# Point mutations in a minibinder against glycine cleavage system H protein

The target is the glycine cleavage system H protein from Flavobacteriales: MLIPKNHYYTENHLWLRKIGLYDFCVGITDFAQKEIGEIHLVEYMRQESIIGKENHFGAIHGINKTFSLVAPCEFQIVEMNENVAVKPSHINTDPYNSWFFILSTHISTNEFLTCEEYLQITK

The starting design is a minibinder of 66 residues: RPGPKPRYKAVRVTPEPGRPIAVTLVARDGTEHTATSRAEARALLELFSDEDLAFIRRFFDAAYGR

A model of the two together, with the target as the first chain:
Amino acid sequence: MLIPKNHYYTENHLWLRKIGLYDFCVGITDFAQKEIGEIHLVEYMRQESIIGKENHFGAIHGINKTFSLVAPCEFQIVEMNENVAVKPSHINTDPYNSWFFILSTHISTNEFLTCEEYLQITK
Amino acid sequence: RPGPKPRYKAVRVTPEPGRPIAVTLVARDGTEHTATSRAEARALLELFSDEDLAFIRRFFDAAYGR
Repeated sequence: MLIPKNHYYTENHLWLRKIGLYDFCVGITDFAQKEIGEIHLVEYMRQESIIGKENHFGAIHGINKTFSLVAPCEFQIVEMNENVAVKPSHINTDPYNSWFFILSTHISTNEFLTCEEYLQITK
Repeated sequence: RPGPKPRYKAVRVTPEPGRPIAVTLVARDGTEHTATSRAEARALLELFSDEDLAFIRRFFDAAYGR
């Protein structure tokens, strides 16, 4: 499935799956990993506070392009998935099970895109 | 040289097929320090401030084992 129905999406090609009251698993979409190509380097910026909307917090480097991880809303990174960082090819083969981060936010899910809305923005 | 140990600002992970995973710590002053093994990772842990060690160690453990 290219765009799962039980996820939320952002214009910057992140997917979010709700796992708690304020907590979401987050990764990049199948569309994004296809644009990036084979991933060969992941960069994580140090995070000591809440990340503001539109702030850069990391990058993913593939054979076709570099993808900037840009905050779609105010949030805090609760947990990082080091296992994906050391084996980023899993993002290419199984993007919706290859979460990078768990984030916490009080932003309403109405601020995120549905599957249908995200499909409309993909080219 | 007696100055304070650097703080990191970024971690880069560079897995390559058939090669050891490279983990690079980028210090706040822009200097880069790369490990490609558990032994090199242990040496790098001595270079960074104690406040950063728990966080940095997670990446080294994922890449090279405990």

The site on the target comprises a strand from H40 to M45, the following loop with R46 and E48, a second strand segment at E79 and M80, and a helical stretch that includes E82, A85, V86 and P88. In the starting model, the binder's first strand pairs with the target through backbone hydrogen bonds from binder K9, V11 and V13 to target R46, Y44 and V42, respectively. The binder's second helix lies alongside and presents D52, F55, R58, F59 and A62.

All structures here are predicted, and each outcome reflects a model's scoring of the interface rather than an experiment. Every round mutates the parent, meaning the best design up to that point, and is compared with it.

Round 1. A62N is inferior by the score. In the parent, this alanine on the binder's second helix rests against target E82 and V86. With asparagine, the model cannot place the binder reliably, so there are no new contacts to inspect. A larger, polar side chain may fit poorly so close to the target helix. A62 stays.

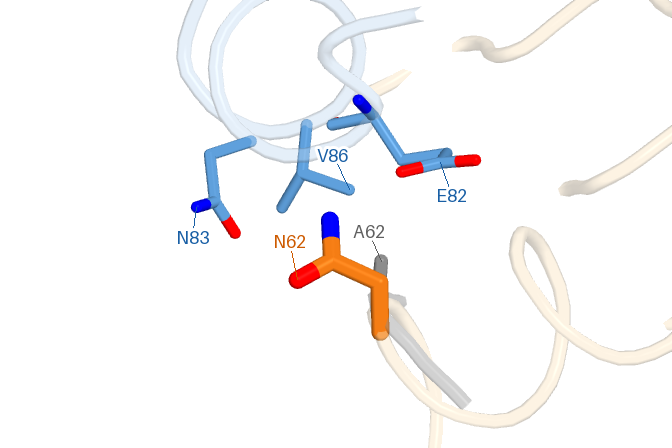
Binder mutation A62N, with the old side chain in gray, the new one in orange and target E82, N83 and V86 in blue. Dashes in these pictures mark polar contacts in a single prediction; the description keeps to bonds found in a majority of the models.

Round 2. P15V is predicted to be highly advantageous. Proline at this position in the binder's first strand touches target P88. Valine keeps that contact, reaches target V86 and forms a backbone hydrogen bond with target H40. Proline has no amide hydrogen, so replacing it plausibly lets the strand pairing extend. Elsewhere, binder V11 gains contact with target Y44 and binder F59 with target A85 and V86, while binder R58 loses its salt bridge to target E79 and binder A62 leaves target V86. This variant becomes the parent.

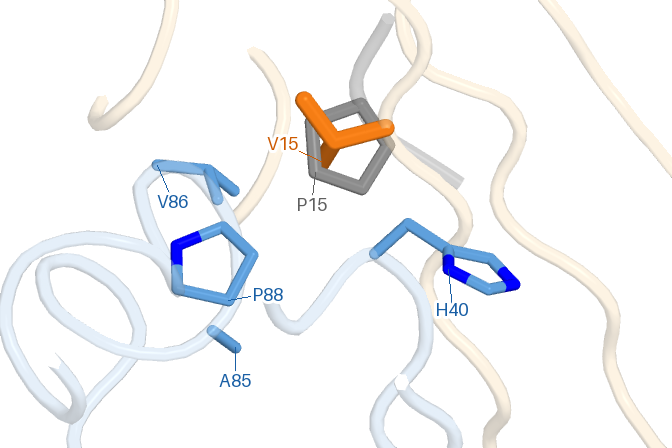
P15V beside target H40, A85, V86 and P88.

Round 3. V15H makes the design less likely to bind, by the model. Histidine retains the backbone bond to target H40 and the contact with P88, but lacks valine's contact with V86. That is a small difference and may not be what lowers the ranking. The parent keeps valine.

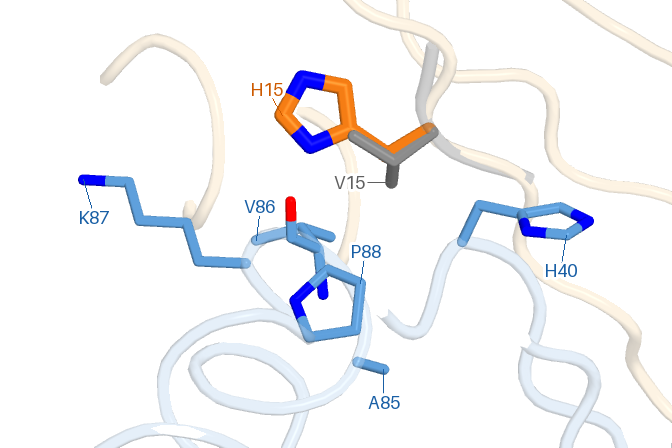
V15H with target H40 and the stretch from A85 to P88.

Round 4. F59N is predicted to be severely damaging. From the binder's second helix, the phenylalanine ring lies against target E82, A85 and V86, whereas the asparagine variant yields no dependable complex. A short amide probably cannot replace the broad nonpolar surface that covers this patch. F59 is retained.

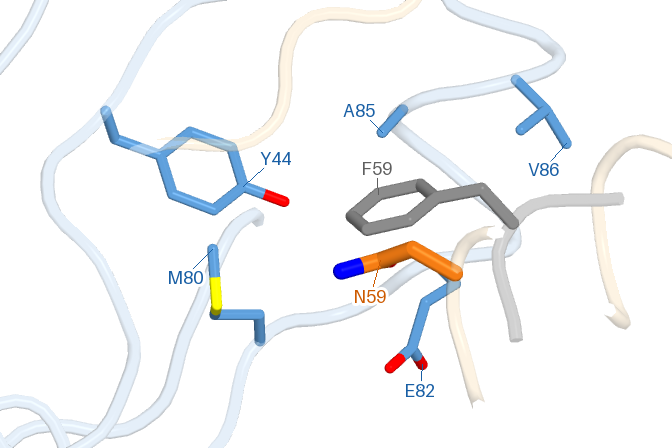
F59N, superimposed on the parent's pose, with target Y44, M80, E82, A85 and V86.

Round 5. V15F is superior by the score. Phenylalanine preserves the backbone bond to target H40 and the packing against V86 and P88, and adds packing against H40 and K87. The wider coverage may help, though other contacts shift too. Binder V13 trades target A85 and V86 for V42, binder V11 loses its packing against target Y44, and binder F55 and F59 pick up target Q47 and M80, respectively. F15 is carried forward.

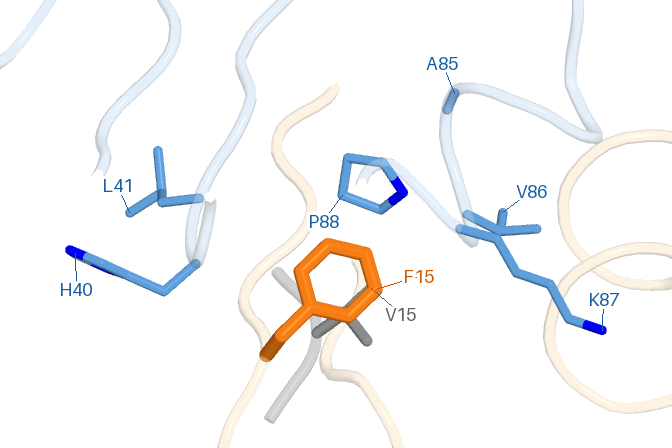
V15F among target H40, L41, A85, V86, K87 and P88.

Round 6. R12Y leaves the design far less likely to bind, by the model. On the binder's first strand, R12 lies across target L41 and E43 and forms a salt bridge with the latter. Tyrosine offers bulk without positive charge, and the binder's placement becomes uncertain. Loss of the charge pair is a likely cause, and the mutation is dropped.

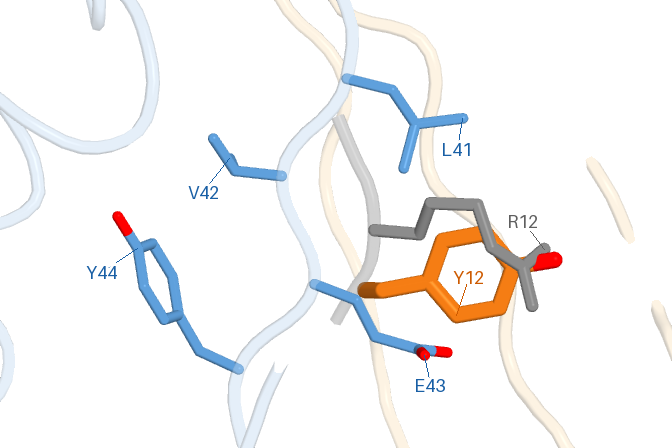
R12Y, overlaid on the parent's pose, next to target L41, V42, E43 and Y44.

Round 7. F59H is predicted to be very harmful. In the current parent, F59 contacts target M80, E82, A85 and V86. Histidine keeps a flat ring but, like asparagine, gives no trustworthy binding geometry. Together the two variants suggest that this patch needs the size and hydrophobicity of phenylalanine, which remains in place.

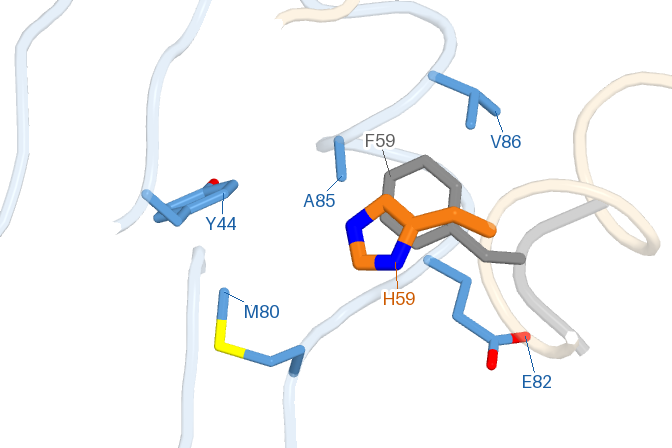
F59H facing target Y44, M80, E82, A85 and V86.

Round 8. V11K is far inferior by the score. Binder V11 sits within the paired strand, its backbone bonded to target Y44 and its side chain against target M80. The model finds no convincing arrangement with lysine, presumably because a long, charged side chain is hard to accommodate beside the methionine. The parent is unchanged.

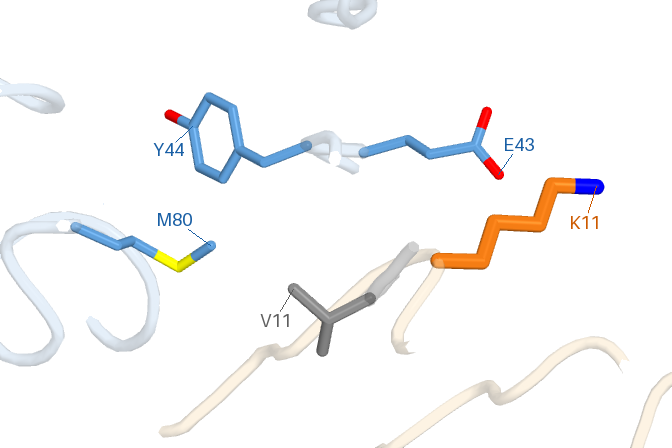
V11K, placed on the parent's pose, with target E43, Y44 and M80.

Round 9. F15T is predicted to be tolerated, ranking about level with the parent. Threonine holds the backbone bond to target H40 and the contact with P88, but gives up the ring's packing against H40, V86 and K87. Binder V13 meanwhile regains target A85. A large ring therefore seems dispensable. Histidine made the same contacts as threonine and fared worse, so contacts alone do not explain the order at this position. With no gain from threonine, F15 stays.

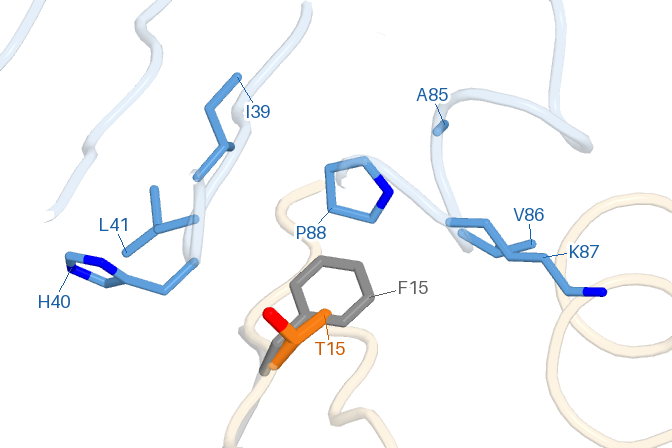
F15T with target I39 to L41 and A85 to P88.

Round 10. V11N is predicted to be strongly damaging. Asparagine is much nearer to valine in size than lysine is, yet the model again fails to settle on a complex. Since both polar replacements do poorly, the spot against target M80 appears to need a nonpolar group. Valine's preference for strand conformations may also support the backbone bond to target Y44. V11 is kept.

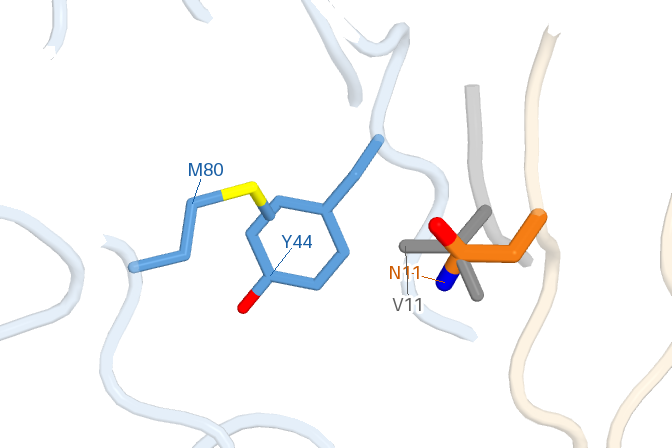
V11N close to target Y44 and M80.

Round 11. Y8L makes the design more likely to bind, by the model. In the loop before the binder's first strand, tyrosine leans on target R46 and makes hydrogen bonds with R46 and the backbone of Q47. Leucine keeps only the packing against R46. Elsewhere, binder A10 meets target E43, binder V13 shifts from target V42 to A85, and binder E51 gains a backbone hydrogen bond to target R46, while binder F15 loses its packing against target H40 and V86. The benefit may come from this wider resettling, as leucine adds no contact of its own. L8 joins the parent.

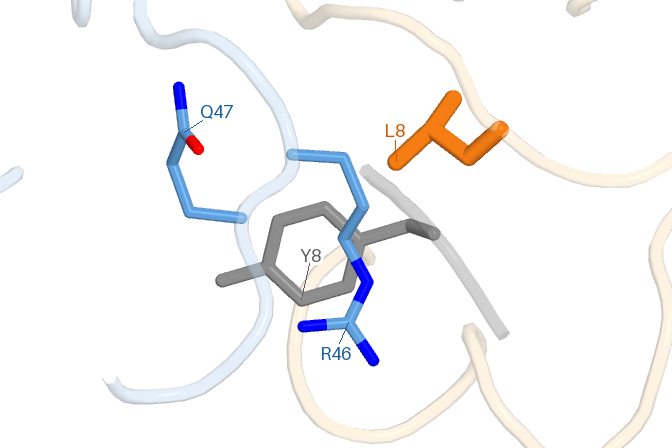
Y8L alongside target R46 and Q47.

Round 12. L8D is greatly inferior by the score. Aspartate could in principle pair with the charge of target R46, but the variant has no reliable docked structure. Leucine and tyrosine can both lay nonpolar surface along the arginine side chain, which may matter more here than an opposite charge. Leucine remains.

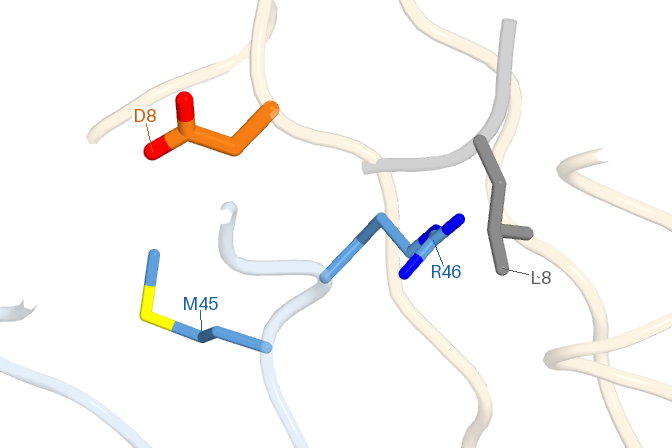
L8D, superimposed on the parent's pose, near target M45 and R46.

Round 13. R12E is predicted to be highly harmful. The mutation replaces the salt-bridge partner of target E43 with a like charge and shortens the side chain that lay across target L41. The binding mode is no longer well defined. Repulsion may contribute, but neutral tyrosine also did badly, which points to the loss of arginine as the shared cause. R12 stays.

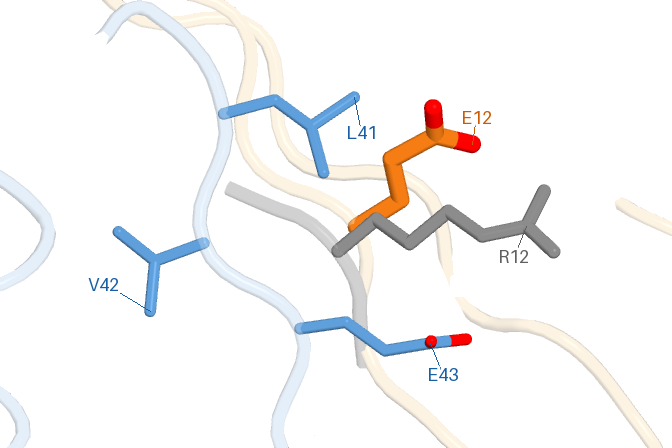
R12E, overlaid on the parent's pose, opposite target L41, V42 and E43.

Round 14. L8P makes binding much less likely, by the model. Leucine's contact with target R46 gives way to a complex too uncertain to interpret. Although proline is nonpolar, it has little reach and restricts the backbone, which could disturb the neighbouring bond between binder K9 and target R46. The mutation is set aside.

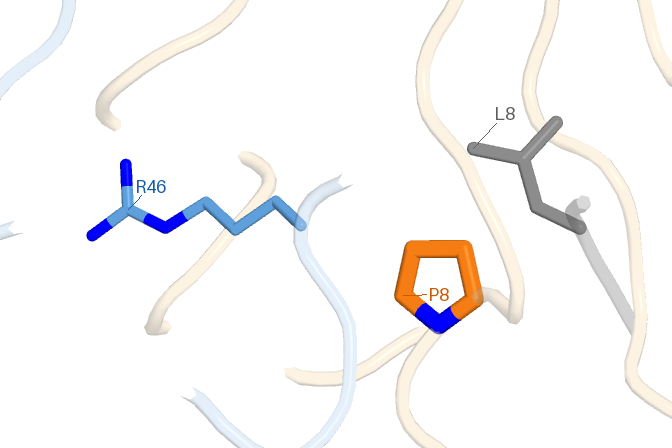
L8P next to target R46.

Round 15. T14R is predicted to be harmless, with no clear benefit. Threonine on the binder's first strand only grazes target H40 and L41, while arginine is long enough to rest against L41. The added contact leaves the ranking about the same, suggesting that this side chain is peripheral to the interface. The parent keeps T14.

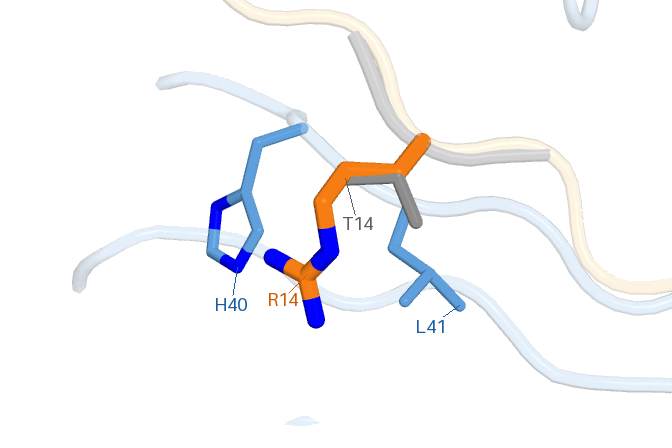
T14R beside target H40 and L41.

Round 16. K9A is far inferior by the score. Lysine and alanine make the same backbone hydrogen bond from the binder's first strand to target R46, so the local contacts do not explain the drop. Farther away, binder R58 loses both its hydrogen bond and its packing with target M80, while binder R28 gains a salt bridge to target E48 and binder A62 touches target E82. An indirect shift, or the loss of positive charge near an acidic site, could be responsible. K9 is retained.

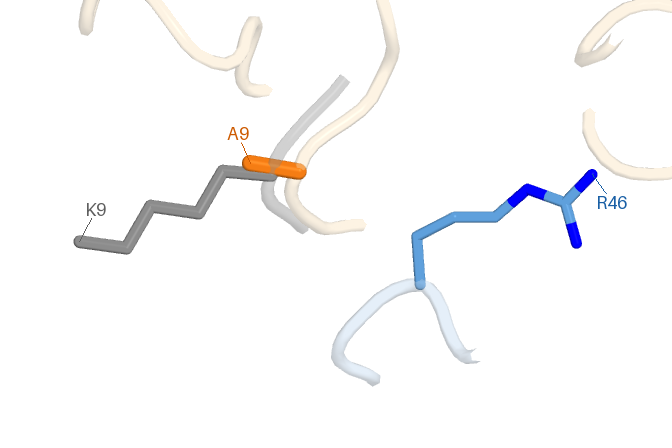
K9A with target R46.

Round 17. I21R is predicted to be damaging. From a binder loop, isoleucine makes a nonpolar contact with target V86. Arginine still touches that valine and adds a hydrogen bond to its backbone. The new bond may not repay the cost of drawing a charged group out of water and toward a hydrophobic residue. The parent stands.

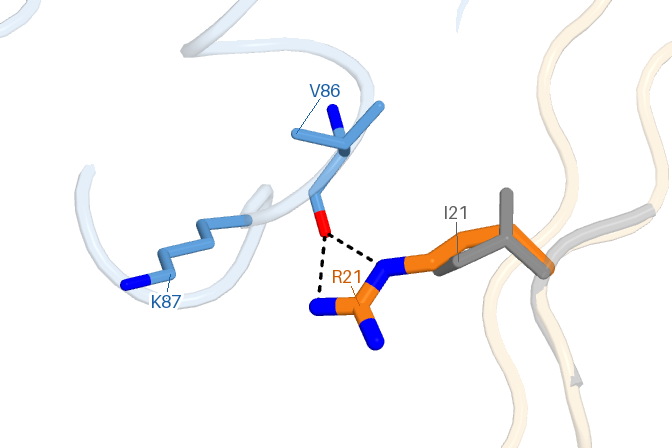
I21R near target V86 and K87.

Round 18. R58A leaves the design less likely to bind, by the model. On the binder's second helix, R58 forms salt bridges with target E79 and E82, donates a hydrogen bond to the backbone of M80, and lies against M80 and E82. Alanine preserves only the packing against E82, which binder A62 now also touches. Losing the polar network probably accounts for the decline, and R58 is kept.

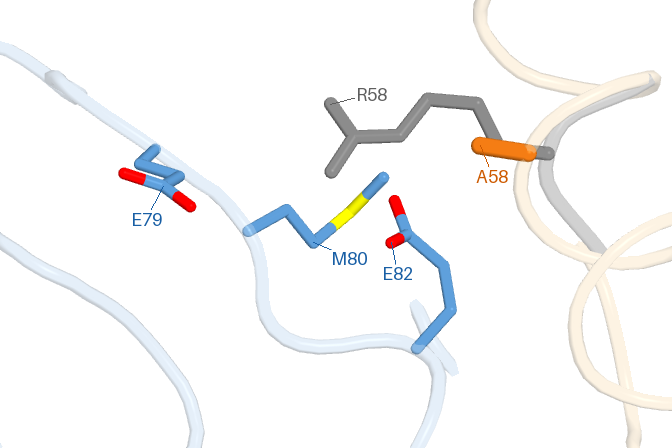
R58A facing target E79, M80 and E82.

Round 19. I21V is predicted to be harmful. Valine is nonpolar like isoleucine but one carbon smaller, and it scarcely reaches target V86. A new contact between binder A62 and target E82 does not compensate. Read with the arginine variant, this suggests that the loop position needs both reach and hydrophobicity. I21 stays.

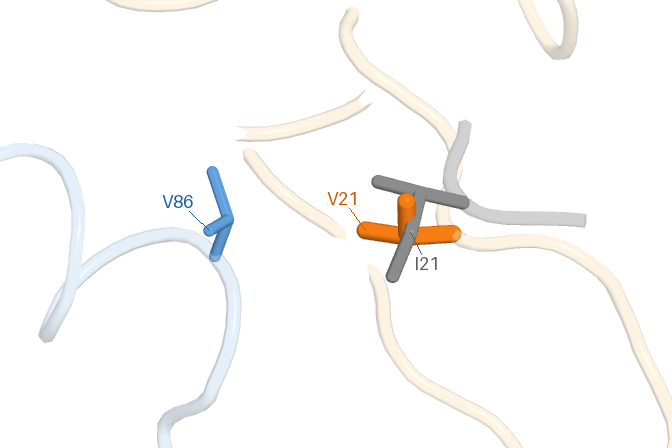
I21V beside target V86.

The best design overall is the parent established in round 11, which differs from the start by Y8L+P15F: RPGPKPRLKAVRVTFEPGRPIAVTLVARDGTEHTATSRAEARALLELFSDEDLAFIRRFFDAAYGR

It is far superior to the starting design by the score, and its interface is predicted with confidence.

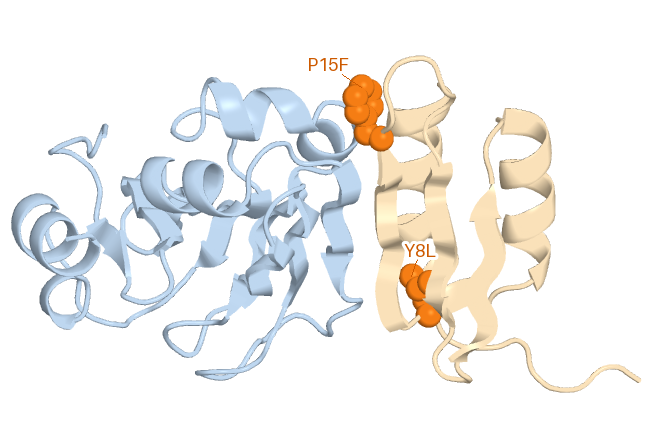
The whole final complex, with the target in pale blue, the binder in pale orange and the side chains changed by Y8L+P15F as orange spheres.

Against this target, the predictions favor a binder strand that pairs along the whole stretch from target H40 to R46, through the backbones of binder positions 9, 11, 13 and 15. Position 15 should be able to bond with target H40 while touching P88. Phenylalanine and threonine serve about equally there, valine and histidine less well, and proline is best avoided. Position 14 appears more permissive, accepting threonine or arginine.

The favored nonpolar side chains on the binder are a compact valine at 11 near target Y44 and M80, a phenylalanine at 59 over target Y44, M80 and E82, an isoleucine at 21 that reaches target V86, and a leucine at 8 along target R46. Positive charge is favored opposite the target's acids, with binder R12 meeting E43 and binder R58 meeting E79 and E82. Lysine is also strongly preferred to alanine at binder position 9, although the reason is unclear.

The predictions argue against polar replacements at binder positions 11 and 59, aspartate or proline at 8, a shorter or charged residue at 21, asparagine in place of the small alanine at 62, and removal of the basic side chains at 9, 12 or 58. An extra contact is no guarantee of a better ranking. The model favors extended backbone pairing, flanked by nonpolar groups that fit and by arginines placed against the target's glutamates.